# Antibody Fv swaps against an Rrf2 family regulator

The starting Fv covered a largely helical surface of an Rrf2 family transcriptional regulator from Paenibacillus. This surface combined exposed arginines with a patch of leucines, alanines and a tyrosine, bordered by loops. All structures and binding effects described here were computed, not measured.

Target sequence: MTTPGNQHPSTPKRLGYALQTLILLSRHQDGVCPSCNMAESIESQAALLRRILARLASHGLVEAKEGRDGGYRLAKPPEAITIADVYVAMQVEEPLTRGLIDSTSSGMFGQEMQAVFAGLTEDLERRLLDGLRRQTVADLIRSLECHTRAAR

Starting Fv: VH: QVQLQESGPGLVKPSETLSLTCTVSGGSINGVFLSWIRQPPGKGLEWIGYIFSSEITDYNPSLKSRVTISVDTAKNQFSLNLNSVTAADTAVYYCARVLWIYSRSKGKIELKPVWGQGTPVTVSS VL: DIVMTQSPLSLPVTPGEPASMSCRSSQSLLDEFGNQYLDWYLQKPGQSPQLLIYLASNRASGVSDRFSGSGSGTNFTLKISRVEAEDVGVYYCMQDLEDPVTFGPGTKVDIK

Modelled complex:
């Protein structure tokens, strides 16, 4: 939750911006259609994009180098980047997790319920991550190409 | 080492378009943030906008209706177009290339900006 | 827009002595990952700005350890432990948390 006048995108949006950025970088590396105007599709702020790239770099998903061939690029092939990797790097918080913890009070019972809810949310997050590990950035690229071809 | 140099006319007539080019030497313009910043005489710095990966742009809302930033990959250059200029657009214009570098050996992120020398632009009839 | 203010606007200094200046933002500069997106630049006479401090407290490469940055949220401080003649210029703080990127008005450092 952001304070008035200083808004951060929700956790789910942050993941989406990160995935779109990775796809953009993959396309530029492979020479695939650079004329797709991702800027109009993403509608992200420059400041947020810079922070997302820095975070991806710190988790080994993107590399940034100085010099002639420097700049941001994928640190691994898109087949080796799972959606779970990106989810973890973006510190995505499940909305259900947030609601469960926020409902508890500071008293004795509330503290006990926080422990119970922490266990529940750990289980839910584990199951989510297991699902996300089965998909890669390459899978998203293939799905995008399939939908683009079908629409033509 | 990466170097940036602004070029373009130093004098522009009111209502015309200001066009500047930044040439990047010794470094890539792909996968980096490429920015324009200006400084009116005797005043502070004002961010104009950026372009990333030749496609993603964002502009200062105060200038957004008049500004376009674009990239020429073949020449390793990026450009600023500012339409309908007035005397208020008189400033030194800087280009910049911004990169965050993660050093795994040091375990930290470092900010590596490179700025051009600046080019003065006067808007006068 | 995040408004940046600086104090003092003019700072006369004596070589060899410490100096301190402050920057205040209209909103917190803390991002979702715990970083403070506040940078300090020095613009020496006739030159382009050069980075001194990034993320509130990290010295840029090649910057003397006489410079240190601190602060959090909306209040930030740049200190020079021992001023030298080459430190003359205008010091700008800059926020890079939200677009538009905005700069403070600058603190002009001059030798007394």
């Amino acid at each position: 939750m952001t304070t008035p006048g200083n808004q951060h995108p929700s956790t789910p949006k942050r993941l989406g911006y990160a995935l779109q950025t990775l796809i953009l970088l993959s396309r530029h590396q492979d020479g695939v259609c650079p004329s797709c105007n991702m800027a109009e599709s993403i509608e992200s702020q420059a400041a947020l994009l810079r922070r997302i790239l820095a975070r991806l770099a710190s988790h080994g998903l993107v590399e940034a180098k100085e010099g002639r061939d420097g700049g941001y690029r994928l640190a691994k092939p898109p087949e080796a980047i799972t959606i779970a990797d990106v989810y973890v790097a973006m510190q995505v918080e499940e909305p259900l997790t947030r609601g469960l913890i926020d409902s508890t009070s500071s008293g004795m019972f509330g503290q006990e319920m926080q422990a119970v809810f922490a266990g529940l949310t750990e289980d839910l997050e584990r199951r989510l991550l297991d699902g996300l590990r089965r998909q890669t950035v390459a899978d998203l690229i293939r799905s995008l190409e399939c939908h683009t071809r079908a629409a033509r | 080492q990466v170097q940036l140099q602004e070029s373009g006319p130093g004098l522009v007539k009111p209502s015309e378009t200001l066009s500047l080019t930044c040439t990047v030497s010794g470094g890539s313009i792909n996968g980096v943030f490429l920015s324009w910043i200006r400084q009116p005489p005797g005043k502070g710095l004002e961010w104009i906008g950026y372009i990333f990966s030749s496609e993603i742009t964002d502009y200062n809302p105060s200038l957004k209706s008049r500004v376009t930033i674009s990239v020429d990959t073949a020449k390793n250059q990026f450009s600023l177009n500012l339409n309908s200029v007035t005397a208020a657009d008189t400033a030194v214009y800087y280009c910049a290339r911004v990169l965050w570098i993660y050093s795994r050996s040091k375990g930290k992120i470092e900010l590596k900006p490179v700025w051009g020398q600046g080019t003065p632009v006067t808007v006068s009839s | 827009d995040i408004v940046m203010t600086q104090s003092p606007l003019s700072l006369p200094v004596t070589p060899g002595e410490p100096a301190s200046m402050s920057c205040r933002s209209s909103q917190s500069l803390l991002d979702e990952f715990g970083n403070q997106y506040l940078d300090w630049y020095l613009q020496k006479p006739g030159q382009s700005p050069q980075l001194l401090i990034y993320l509130a407290s990290n010295r840029a490469s090649g910057v003397s350890d006489r410079f240190s940055g601190s602060g959090s949220g909306t209040n930030f401080t740049l200190k020079i432990s021992r001023v030298e003649a080459e430190d003359v210029g205008v010091y700008y703080c800059m926020q890079d948390l939200e677009d538009p990127v905005t700069f403070g008005p600058g603190t002009k450092v001059d030798i007394k």

HC and LC mark the binder's heavy and light chains, and residues without either label are the target's. Numbering runs sequentially along each chain rather than by an antibody scheme. Each mutant was made from and compared with the baseline, the best design up to that point.

## HC S28T + LC L30Y

HC Ser28 hydrogen-bonded to the backbones of Arg68 and Gly70, and the LC Leu30 backbone to His8. The pair was predicted to be tolerated, leaving the baseline unchanged. HC Thr28 only rested against Gly70 and LC Tyr30 made no lasting contact, so those bonds seemed dispensable.

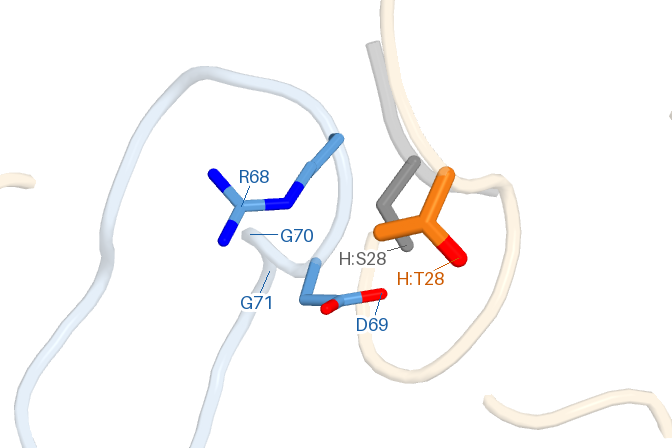
HC S28T beside target residues Arg68 to Gly71, with the old side chain gray, the new one orange and the target blue. In every panel, a dashed line is a polar contact in that particular model; the text goes by what most predictions agree on, which may be fewer bonds.

## HC Y50Q + LC E32T

HC Tyr50 lay against Ala46, while LC Glu32 touched Arg14, hydrogen-bonded to His8 and formed a salt bridge with Arg51. This mutant ranked far lower and was dropped. It could not be placed reliably on the target, so its contacts were unknown. Losing the aromatic ring, the negative charge or both may have been responsible.

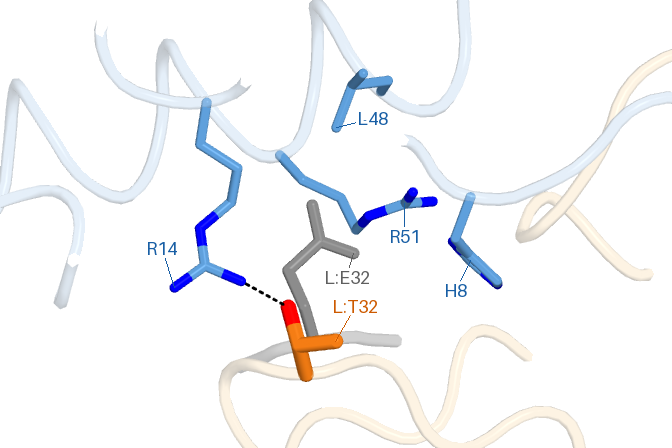
LC E32T with His8, Arg14, Leu48 and Arg51.

## LC L97I + D99T

LC Leu97 met Arg51 through side chain and backbone. LC Asp99 paired with Arg50 and bonded to the Ala46 and Ala47 backbones. The ranking hardly moved, and the baseline stayed. LC Ile97 retained the backbone bond, but LC Thr99 merely grazed Ala47. New hydrogen bonds from HC Ser28 to Gly67 and HC Tyr50 to Ala47 may have compensated.

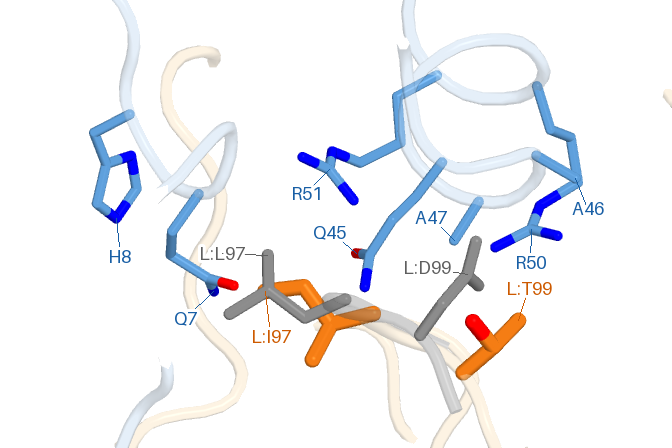
LC L97I + D99T with His8, Ala46, Ala47, Arg50 and Arg51 among the nearby residues.

## HC G31N + I109L

HC Gly31 shared a backbone hydrogen bond with Tyr72, and HC Ile109 sat against Ala54. Predicted to be advantageous, this mutant became the baseline. HC Asn31 kept that bond, added another to the Tyr72 backbone and nestled against Leu25 and Tyr72, while HC Leu109 still met Ala54. The amide plausibly filled space that glycine left empty, though neither swap was tested alone.

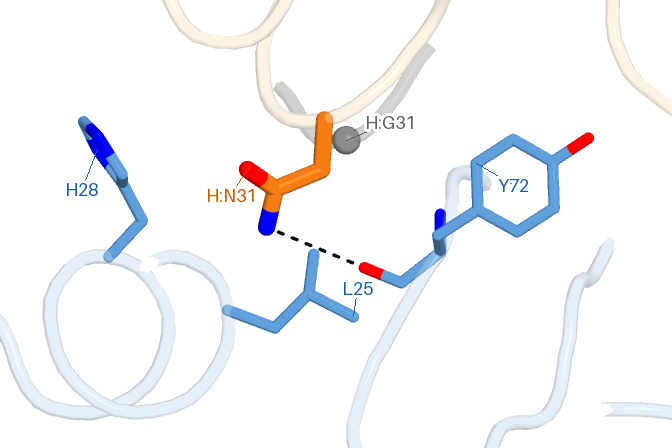
HC G31N with Leu25, His28 and Tyr72.

## HC S53E + LC L97W

HC Ser53 hydrogen-bonded to His28, and LC Leu97 lay along Arg51. The combination ranked lower and was set aside. HC Glu53 kept the bond, reached Leu24 and paired with Arg27, and LC Trp97 added contact with His8. However, HC Phe52 lost Tyr72, HC Ile56 lost Leu49 and HC Tyr102 lost Ala57. The larger side chains may have shifted the Fv on the hydrophobic patch.

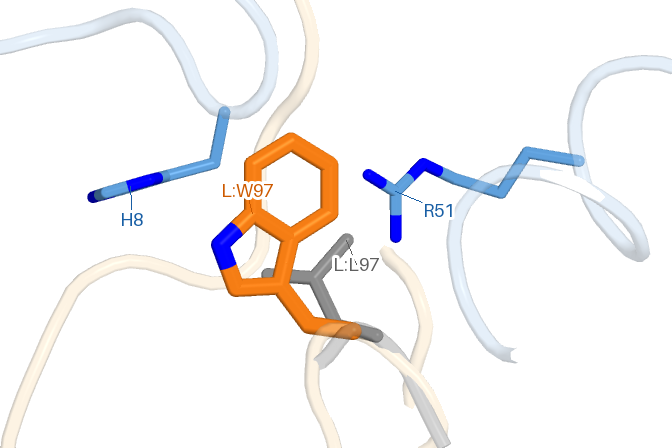
LC L97W with His8 and Arg51.

## HC S53I + W100F

HC Ser53 again started from its bond to His28, while HC Trp100 bonded to Tyr72 through its backbone. This mutant ranked higher and replaced the baseline. HC Ile53 traded the hydrogen bond for packing against Leu24 and His28. HC Phe100 preserved the backbone bond and gained Ala54. Closer nonpolar fit at either site could explain the gain.

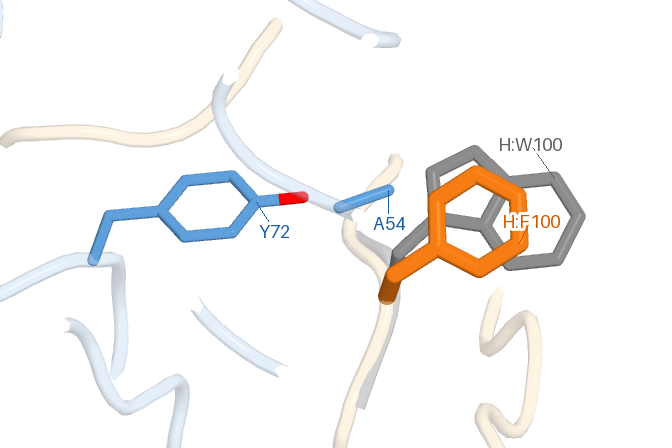
HC W100F with Ala54 and Tyr72.

## HC D58S + Y102W + LC D96S + V101I

HC Asp58 bonded to the Ala46 backbone, and HC Tyr102 covered Ala57 and Ser58. LC Asp96 formed a salt bridge with Arg50, which LC Val101 only brushed. Together the swaps were predicted to be advantageous, and all were carried forward.

HC Ser58 scarcely reached Ala46, HC Trp102 lay on Ser58, and LC Ile101 remained marginal. Arg50 now hydrogen-bonded to the LC Ser96 backbone and to HC Tyr50, while HC Phe52 regained contact with Leu49. Removing two aspartates may have eased the burial of charge around Arg50, but no single swap could be credited.

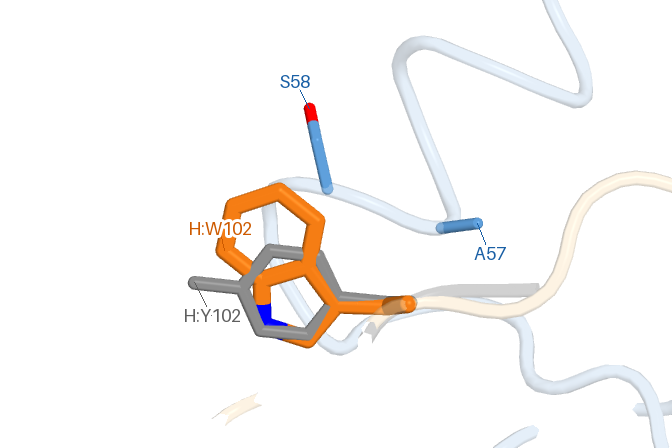
HC Y102W with Ala57 and Ser58.

## LC D31A + F33L

LC Asp31 rested against Arg51, and LC Phe33 spanned Arg14, Arg55 and Met90. The prediction was strongly damaging, so the baseline stood. LC Ala31 only skimmed His8 and Arg51, and LC Leu33 held just Arg55. A negative charge and a flat ring both suit arginines, and either loss could have mattered.

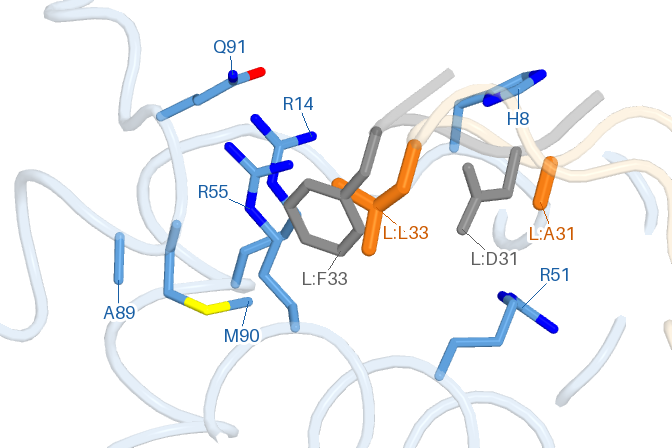
LC F33L + D31A with Arg14, Arg51, Arg55 and Met90 among the surrounding residues.

## HC I29V + LC Q36N

Neither HC Ile29 nor LC Gln36 had a persistent target contact. The mutant ranked level with the baseline and was not adopted. Both shorter replacements also stayed clear of the target, which probably explained the lack of effect.

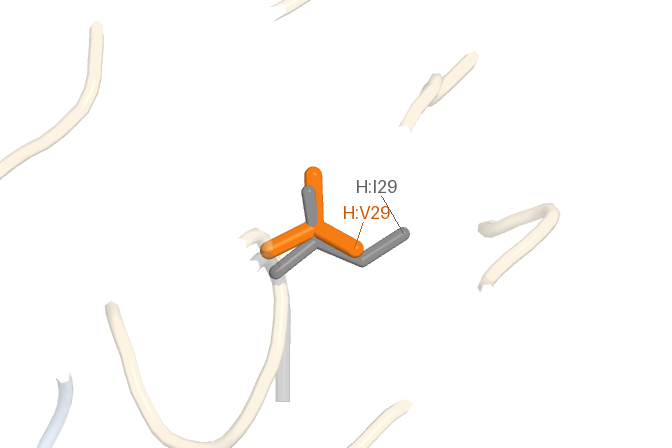
HC I29V, with no target residue close enough to draw.

## HC Y50K + F100E + LC F33Y + Y37S

HC Tyr50 contacted Ala46 and Arg50, and HC Phe100 met Ala54 and Tyr72. LC Phe33 touched Arg14, Arg55 and Met90, and LC Tyr37 lay against Arg51. The set ranked far lower and was discarded.

HC Lys50 lost Arg50, whose charge it would tend to repel. HC Glu100 gained a salt bridge there but left Ala54. LC Tyr33 retained only Arg55, and LC Ser37 fell out of contact. The new bridge apparently could not offset so much lost packing.

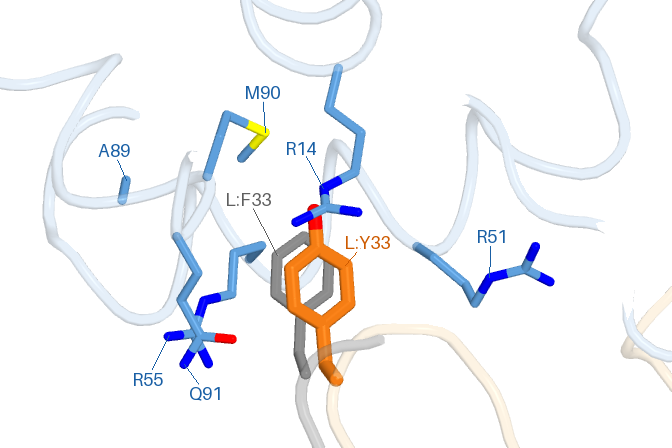
LC F33Y with Arg14, Arg55, Met90 and their neighbours.

## LC Y37D + E98Q

LC Tyr37 leaned on Arg51, while LC Glu98 was at the fringe of Ala47 and Arg50. These swaps were predicted to be tolerated, and the baseline was retained. LC Asp37 formed a salt bridge with Arg51, and LC Gln98 remained peripheral. Charge pairing seemed able to stand in for the ring here.

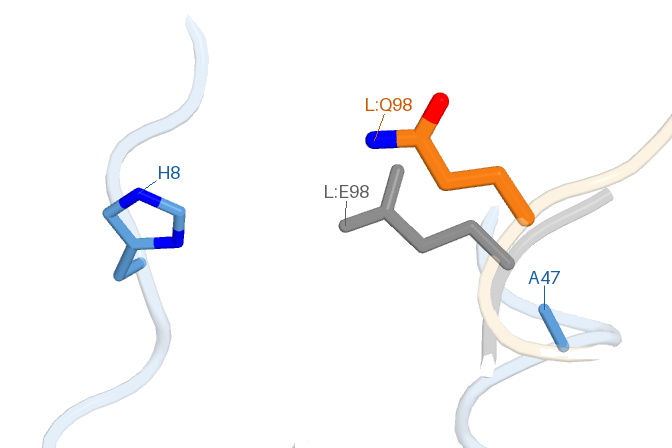
LC E98Q with His8 and Ala47.

## HC E55G + K112V

HC Glu55 touched Ser35, and HC Lys112 by now only grazed Glu66. No clear change in rank followed, so neither swap was kept. HC Gly55 just brushed Glu43, HC Val112 settled against Glu66, and HC Ile53 lost Leu24. These small losses and gains may have balanced.

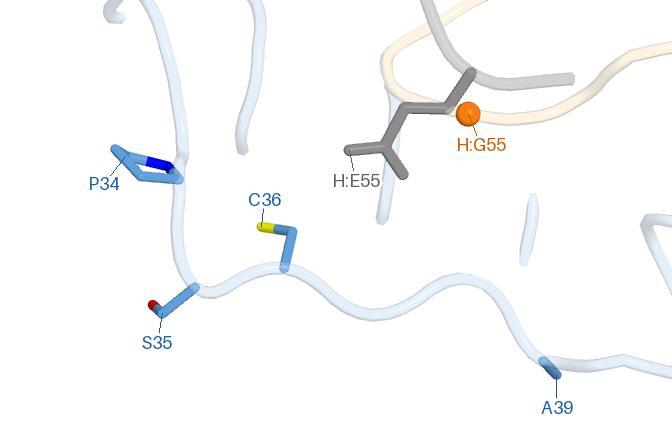
HC E55G with Pro34, Ser35, Cys36 and Ala39.

## HC S28D + LC L30M

HC Ser28 had a backbone bond with Gly67, and LC Leu30 no longer held any stable contact. This pair was predicted to be tolerated without displacing the baseline. HC Asp28 only skirted Gly67, Asp69 and Gly70, while the LC Met30 backbone bonded to His8. Both positions again appeared permissive.

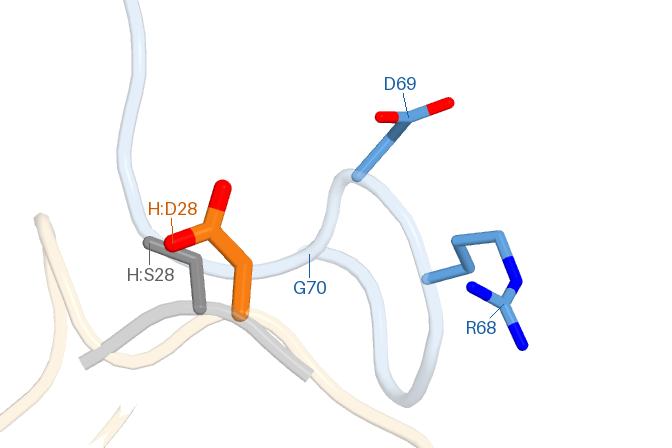
HC S28D with Arg68, Asp69 and Gly70.

## HC E55L + F100K + W102Q + LC Y37F

HC Glu55 contacted Ser35, HC Phe100 met Ala54 and Tyr72, HC Trp102 covered Ser58, and LC Tyr37 touched Arg51. The mutant was predicted to be damaging and was not taken up. HC Leu55 moved to Ala39, and LC Phe37 kept Arg51. HC Lys100 held Tyr72 but lost Ala54, and HC Gln102 left Ser58. Replacing two aromatics with polar side chains probably cost useful packing along that helix.

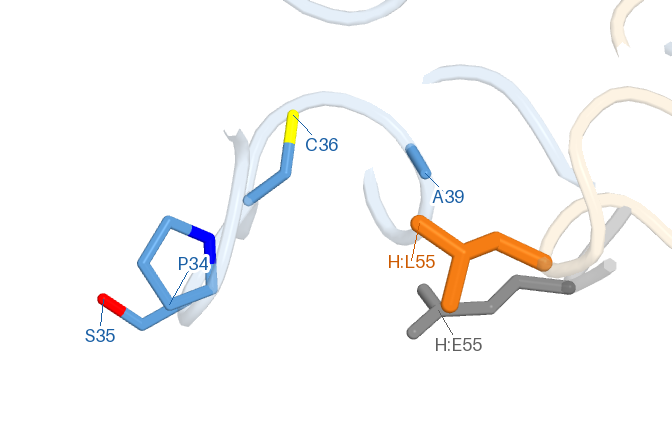
HC E55L with Pro34, Ser35, Cys36 and Ala39.

## The resulting design

The best design overall carried HC G31N + S53I + D58S + W100F + Y102W + I109L and LC D96S + V101I. It ranked far higher than the starting Fv, and its predicted interface was moderately confident.

Final Fv: VH: QVQLQESGPGLVKPSETLSLTCTVSGGSINNVFLSWIRQPPGKGLEWIGYIFISEITSYNPSLKSRVTISVDTAKNQFSLNLNSVTAADTAVYYCARVLFIWSRSKGKLELKPVWGQGTPVTVSS VL: DIVMTQSPLSLPVTPGEPASMSCRSSQSLLDEFGNQYLDWYLQKPGQSPQLLIYLASNRASGVSDRFSGSGSGTNFTLKISRVEAEDVGVYYCMQSLEDPITFGPGTKVDIK

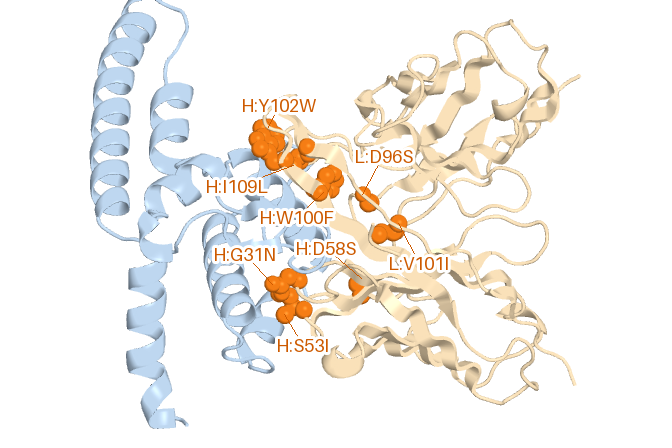
The final complex, with the target pale blue, the binder pale orange and side chains that differ from the start as orange spheres.

## What the predictions favored

The predictions favored nonpolar HC coverage of Leu24, Leu49, Leu53, Ala54, Ala64 and Tyr72, supplied by HC Phe33, Phe52, Ile53, Ile56, Leu99, Phe100 and Leu109. HC Asn31 and Phe100 hydrogen-bonded to Tyr72, and an aromatic at HC 102 covered Ser58.

The arginines appeared to suit a mix of rings and acids: HC Tyr50 at Arg50, LC Asp31 and Glu32 at Arg51, and LC Phe33 across Arg14, Arg55 and Met90. LC 37 accepted tyrosine or aspartate, while HC 28 and LC 30 took varied side chains.

Since swaps always came in groups, the cautions are provisional. The predictions argued against replacing HC Tyr50 or LC Phe33, stripping the acids from LC 31 and 32, placing a charge at HC 100, or accepting a new salt bridge at the expense of hydrophobic packing.